# Minibinder design against a phage related transcriptional regulator (Xre family)

Target sequence: MLGENLKKLRKEKGLTQRQLAGETGLSVSIISKLEEGKKTGSIETLQTLSNYFNVTVDELSENKSANIDKKEYAVDELLKRLVKKGLIENVEDIDSDLQKLITYTIKETINKIIEEEKIKKEQ

Starting binder sequence: PSEEEEELIDELLEEAWPIILREAKRAGRRARRRGKSKREVNEAGLRAIRETARAAIRAIAKLL

The two are predicted to dock like this:
Amino acid sequence: MLGENLKKLRKEKGLTQRQLAGETGLSVSIISKLEEGKKTGSIETLQTLSNYFNVTVDELSENKSANIDKKEYAVDELLKRLVKKGLIENVEDIDSDLQKLITYTIKETINKIIEEEKIKKEQ
Amino acid sequence: PSEEEEELIDELLEEAWPIILREAKRAGRRARRRGKSKREVNEAGLRAIRETARAAIRAIAKLL
């Protein structure tokens, strides 16, 4: 359920509803209504939350929380970790070494997706 | 993946990187011109990179 998933993700990051609102630019009222199940949210709202928590809109909005689709968010996790550690603040902080790291992460992700698709076709 | 698939991925990403960085810098500059906070400017640029990286992953994986 969207509300239960949103609350779980918020608490895993140690945020209050007000702090999440500040981080995402959404209103506290919308977050509260989404968590209570009184509102389903616009597509823009769901995409904002999915990007913040590094999950797909499908994972956020329903109980199928298989992590297969999370592979495409590998760069999101890398960049968010670098920001949290204070190693980058903006695009200009991404030098050639970080570009190589991001590129490697993209390549590894693509290779994993392709390999998983080959396995599924063989079933 | 094959050596040919690895080379294609490398070529596509090498060509895409200058575009990705340029668009991310433009996103940050647009936010700055609109009077957004320093935090919002930084987030706009980094968000553009994250969104474009996800799109590249999907597009390239679909081609192969």
């Amino acid at each position: 359920m969207l509300g239960e998933n949103l609350k779980k993700l918020r608490k895993e990051k140690g945020l209050t509803q007000r702090q999440l609102a500040g981080e995402t630019g959404l209103s506290v009222s919308i977050i509260s209504k989404l968590e209570e199940g009184k509102k389903t949210g616009s597509i823009e709202t769901l995409q904002t939350l999915s990007n913040y928590f590094n999950v797909t809109v499908d994972e956020l909005s329903e109980n199928k929380s298989a992590n297969i689709d999370k592979k495409e968010y590998a760069v999101d996790e890398l960049l968010k970790r670098l920001v949290k550690k204070g190693l980058i603040e903006n695009v200009e902080d991404i030098d050639s070494d970080l570009q190589k790291l991001i590129t490697y992460t993209i390549k590894e992700t693509i290779n994993k997706i392709i390999e998983e698709e080959k396995i599924k076709k063989e079933q | 993946p094959s050596e040919e698939e690895e080379e294609l991925i490398d070529e596509l990403l090498e060509e895409a990187w200058p575009i990705i960085l340029r668009e991310a810098k433009r996103a940050g500059r647009r936010a700055r011109r609109r009077g957004k906070s320093k935090r919002e400017v930084n987030e706009a640029g980094l968000r553009a990179i994250r969104e474009t990286a996800r799109a590249a992953i999907r597009a390239i994986a679909k081609l192969l």

All structures and effects on binding described here are computed predictions, not measurements.

1. The first mutant applies D10N+K25V+E51S+R58K to the starting binder, where D10 and R58 form salt bridges with target K107 and E72, K25 rests on target V91, and E51 grazes target N51. It ranks far worse, so the start remains the running best. No reliable pose emerges; weakened charge pairing is a possible cause, but the edits cannot be separated.

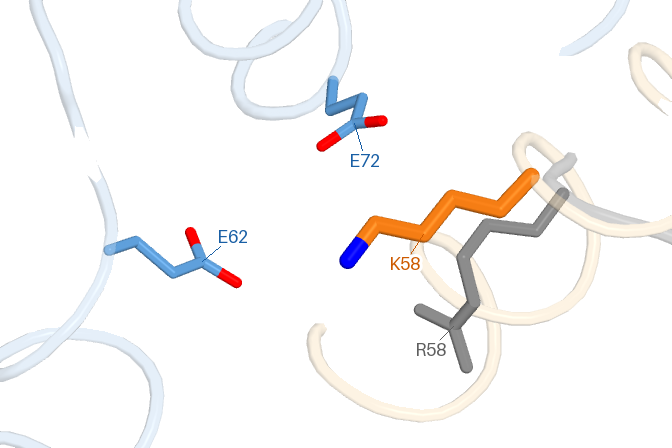
R58K near target E62 and E72, with the old side chain gray, the new one orange and target residues blue. Only one of the repeated predictions is pictured each time, with dashes for its possible hydrogen bonds; the text goes by what most predictions agree on, which may be fewer bonds.

2. K25Y+R50Q replaces the lysine on target V91 and an arginine that lies against target L79 and pairs with D76. The mutant ranks better and becomes the running best. Y25 covers target V91 and E92, while Q50 keeps the packing and trades the salt bridge for a hydrogen bond to the D76 backbone. Binder L46 also gains target I88. Broader coverage of this target loop may help, though neither edit is isolated.

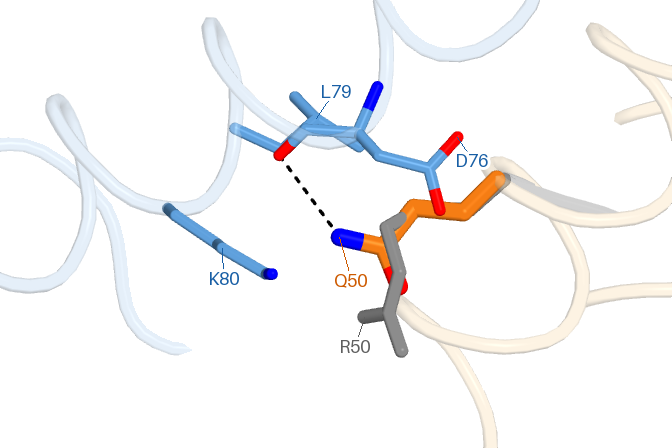
R50Q with target D76, L79 and K80.

3. L46Y+I57L alters two packing residues on binder helix 2: L46 meets target I88, N90 and V91, and I57 meets target E72, I106, T109 and I110. The pair ranks far worse. The binder cannot be placed with confidence, perhaps because tyrosine is too bulky beside the target loop.

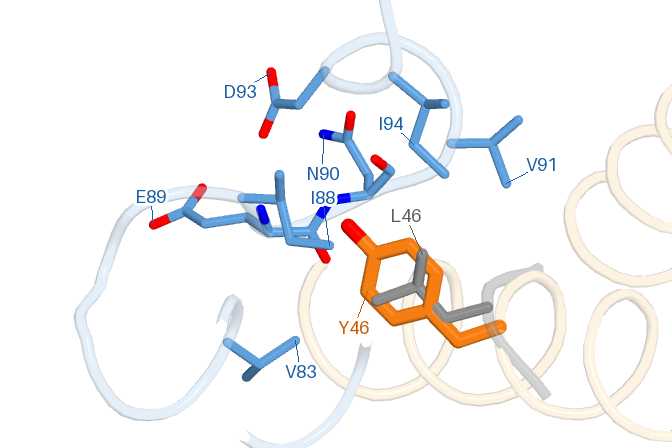
L46Y overlaid on the earlier pose, near target I88, N90, V91 and I94.

4. Q50R+I57L restores arginine where glutamine contacts target D76 and L79, and repeats the swap beside target I106 and I110. It ranks about level with the running best and is not kept. R50 regains the D76 salt bridge but approaches the like charge of target K80, which may offset it. L57 retains only target I106 and T109. Its tolerance here points to L46Y as the likelier problem in mutant 3.

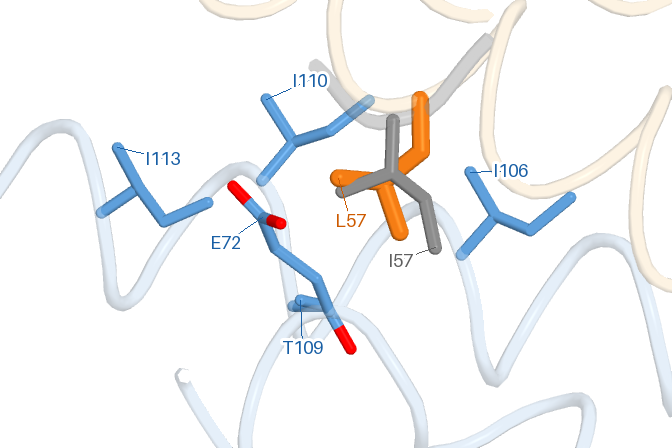
I57L with target E72, I106, T109 and I110.

5. In E6Q+Y25R, the outgoing glutamate pairs with target K107 and hydrogen-bonds to N111, and the tyrosine lies on target V91 and E92. The ranking hardly moves, and neither edit is adopted. Q6 hydrogen-bonds to both former partners, R25 bonds to the target E92 backbone, and binder R32 gains a salt bridge to E92. These polar contacts plausibly compensate for those lost.

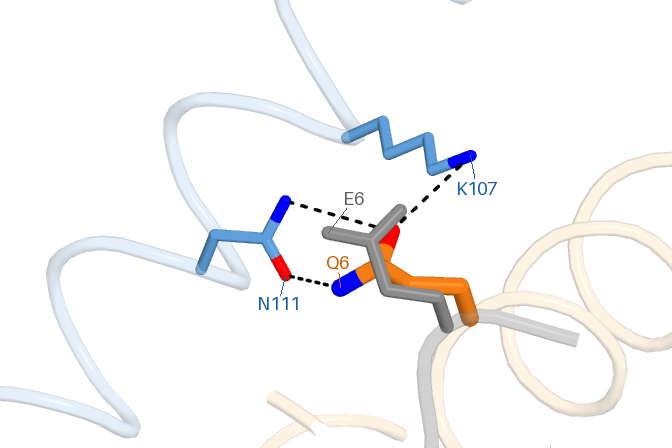
E6Q with target K107 and N111.

6. A53N+R54G changes an alanine against target V75 and an arginine that lies along target E72 and Y73 and pairs with D76. This mutant ranks far worse, with no dependable pose. Asparagine may crowd a nonpolar site, while glycine removes the salt bridge and tends to loosen helices; either could be responsible.

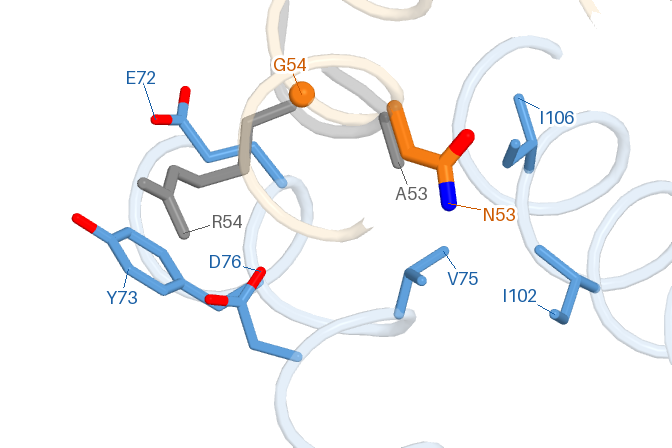
A53N+R54G overlaid on the earlier pose, near target E72, Y73, V75 and D76.

7. D10W+G45M replaces the aspartate paired with target K107 and a glycine that only brushes target V91. The result ranks far worse. Its placement is uncertain, so lost charge pairing and crowding by the larger side chains remain conjectures.

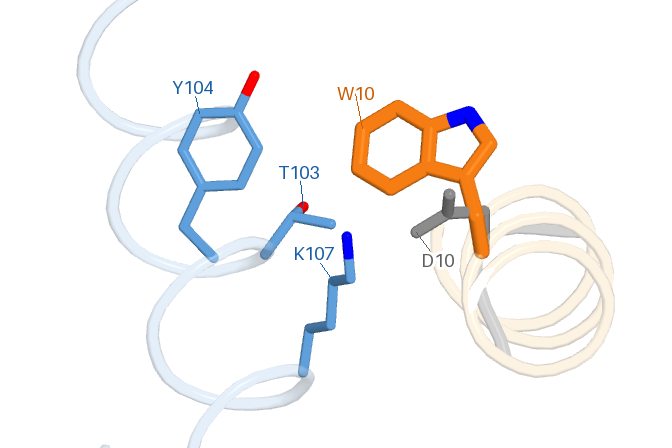
D10W with target T103, Y104 and K107.

8. Y25L+Q50M+A53L+R54I puts aliphatic side chains where Y25 meets target V91 and E92, Q50 meets target D76 and L79, A53 meets target V75, and R54 pairs with D76. It ranks far worse and yields no trustworthy pose. Like mutant 6, it enlarges A53 and removes R54, suggesting that at least one of them matters.

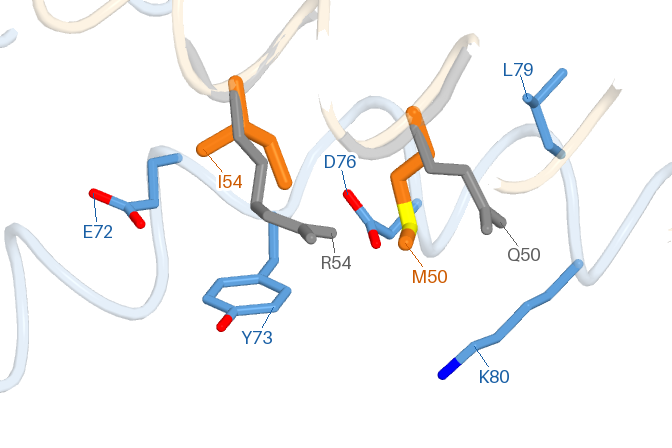
Q50M+R54I overlaid on the earlier pose, near target E72, Y73, D76 and L79.

9. D10S+L21Y edits binder helix 1, where D10 pairs with target K107 and L21 lightly touches target V91 and Q99. The mutant ranks worse. Y21 packs against target V91 and I94 and hydrogen-bonds to Q99 and the I94 backbone. S10 hydrogen-bonds to target K107, but that lysine loses its salt bridges to both binder D10 and E6, which may outweigh the tyrosine's new contacts.

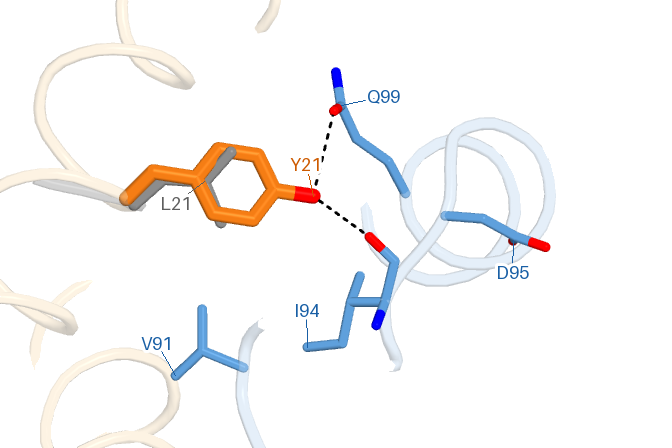
L21Y with target V91, I94, D95 and Q99.

10. L21Q+R58V changes the same leucine near target V91 and Q99, along with the arginine paired with target E72. It ranks far worse, and the pose shifts. Q21 hydrogen-bonds to the target backbone at V91, E92 and I94, while V58 makes no lasting contact. Losing the E72 pairing may hurt, as may drawing the binder into a different fit against the loop.

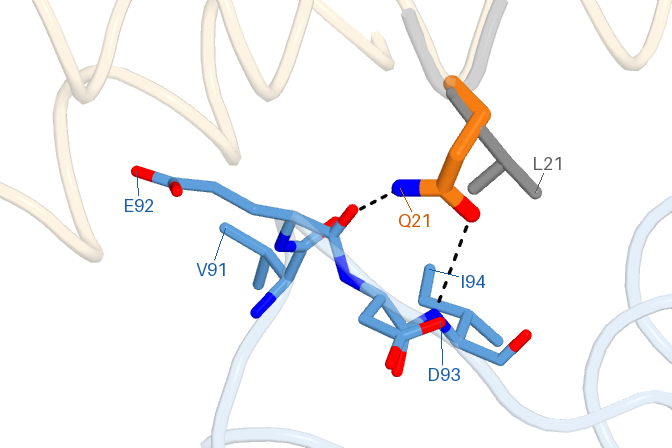
L21Q with target V91, E92, D93 and I94.

11. Y25R alone replaces the ring lying on target V91 and E92. The ranking is essentially unchanged, so tyrosine stays. R25 leaves V91 but packs against E92 and hydrogen-bonds to its backbone, apparently an even exchange.

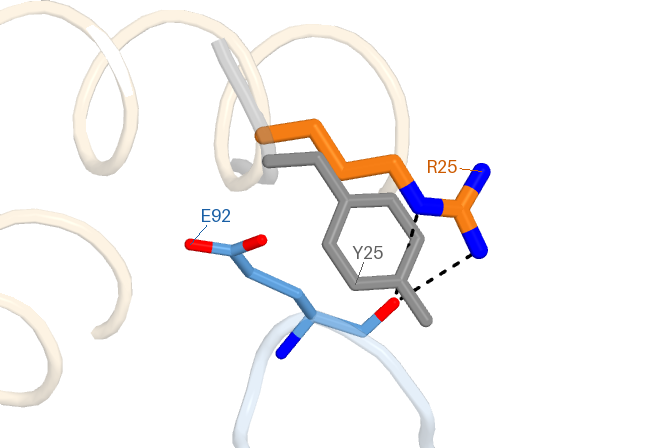
Y25R with target E92.

12. D10V+N42D+R54G+A61V alters the salt-bridge partners of target K107 and D76, the asparagine against target E89 and N90, and the alanine on target I113. The combination ranks far worse, without a credible pose. Removing the charges of D10 and R54 is a plausible cause, and D42 might also repel target E89.

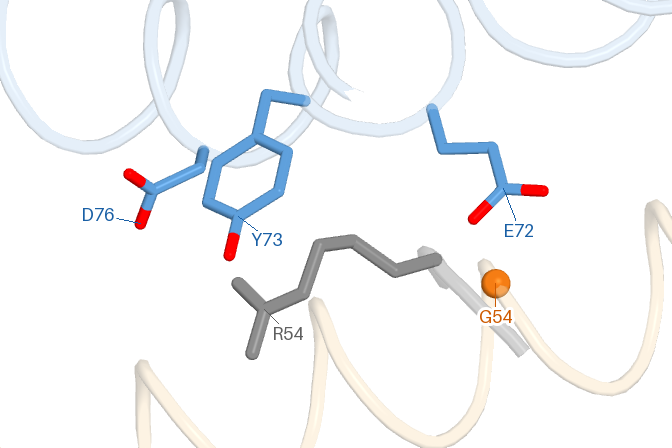
R54G with target E72, Y73 and D76.

13. P1D+A53L+I60M+L64E replaces residues touching target N111, V75, I110 and I114, respectively. It ranks far worse, and no clear binding mode is predicted. Enlarging A53 again accompanies a large drop, consistent with a tight space at V75, though glutamate beside the nonpolar I114 could also contribute.

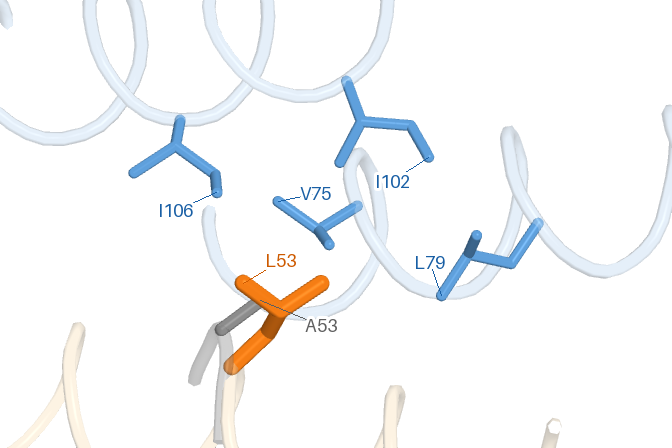
A53L with target V75, L79, I102 and I106.

14. E5N changes a helix 1 residue with no persistent target contact. The mutant ranks better and takes over as the running best. N5 makes no persistent contact either, so the contacts do not explain the gain.

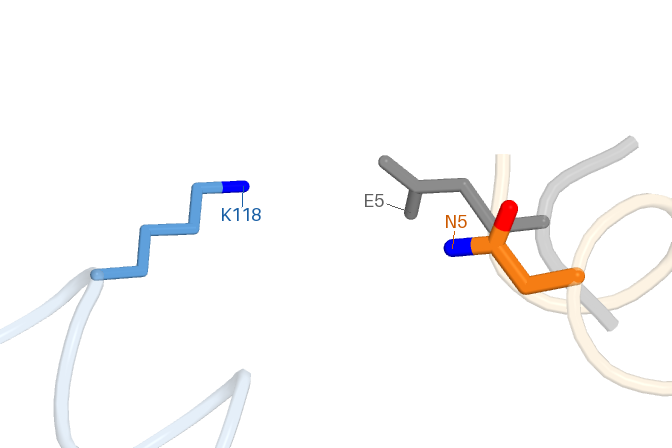
E5N with target K118.

15. L21M+E51R+A55L+A61L changes the leucine grazing target V91 and Q99, two residues without steady contacts, and A61, which rests on target I113. This ranks better, and all four edits carry forward. L61 spans target I110, I113 and I114, and M21 settles against target V91. Binder W17 gains target I94 and moves its hydrogen bond from target T103 to Q99. Fuller nonpolar packing probably helps, but no single edit can be credited.

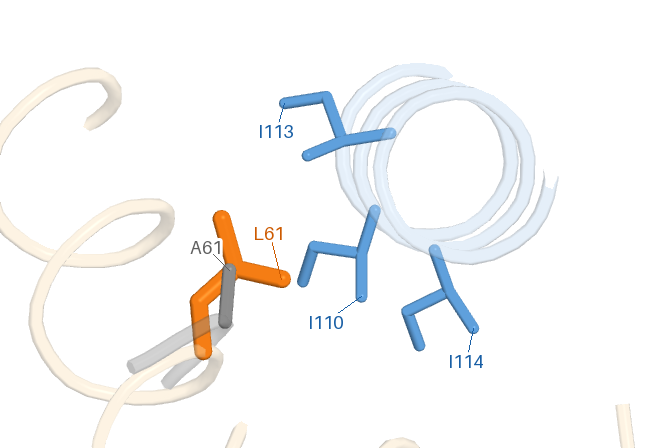
A61L with target I110, I113 and I114.

16. R47P+I57Y replaces an arginine without a steady target contact and the isoleucine set among target E72, I106, T109 and I110. It ranks far worse, leaving the pose unresolved. Proline may disrupt helix 2, and tyrosine may overfill a site that accepts isoleucine or leucine.

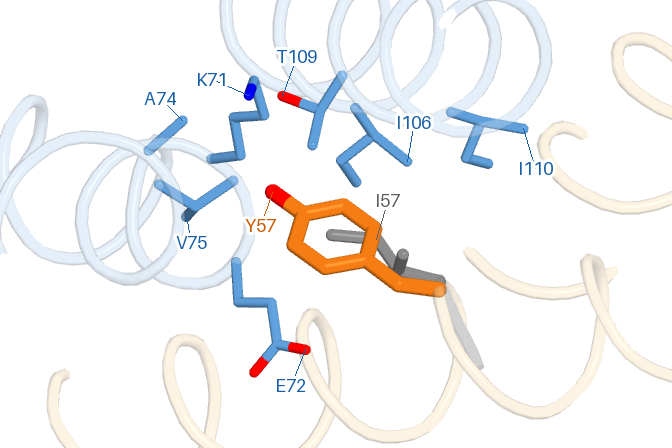
I57Y with target E72, V75, I106, T109 and I110.

The best design overall is mutant 15, which carries E5N+L21M+K25Y+R50Q+E51R+A55L+A61L. It ranks far better than the start and has a confidently predicted interface.

Final binder sequence: PSEENEELIDELLEEAWPIIMREAYRAGRRARRRGKSKREVNEAGLRAIQRTARLAIRAILKLL

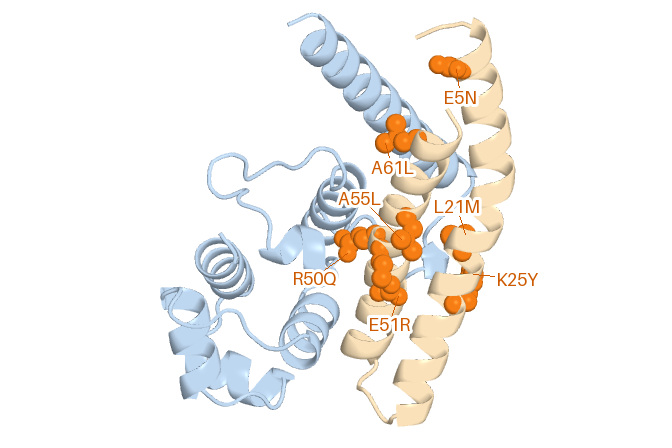
The final complex, with the target pale blue, the binder pale orange and side chains that differ from the start as orange spheres.

The predictions favor a nonpolar face spread across both binder helices. Binder I9, L13, W17, I57, I60 and L61 cover the target helix from Q99 to I114, while binder I49 and A53 meet target L79 and V75. Position 53 appears to need a small side chain, and 57 an aliphatic one. Binder M21, A24, Y25, N42 and L46 cover the target surface around V91. There, methionine at 21 accompanies a gain, and either tyrosine or arginine at 25 reaches target E92.

Around this face, the predictions favor complementary charges: acidic binder E6 and D10 at target K107, and binder R54 and R58 at target D76 and E72. Position 6 appears to tolerate glutamine, and position 50 glutamine or arginine. They disfavor mutants that replace D10, R54 or R58, enlarge G45 or A53, put tyrosine at 46 or 57, or introduce glycine or proline into helix 2, although each of these cautions rests on edits made in combination.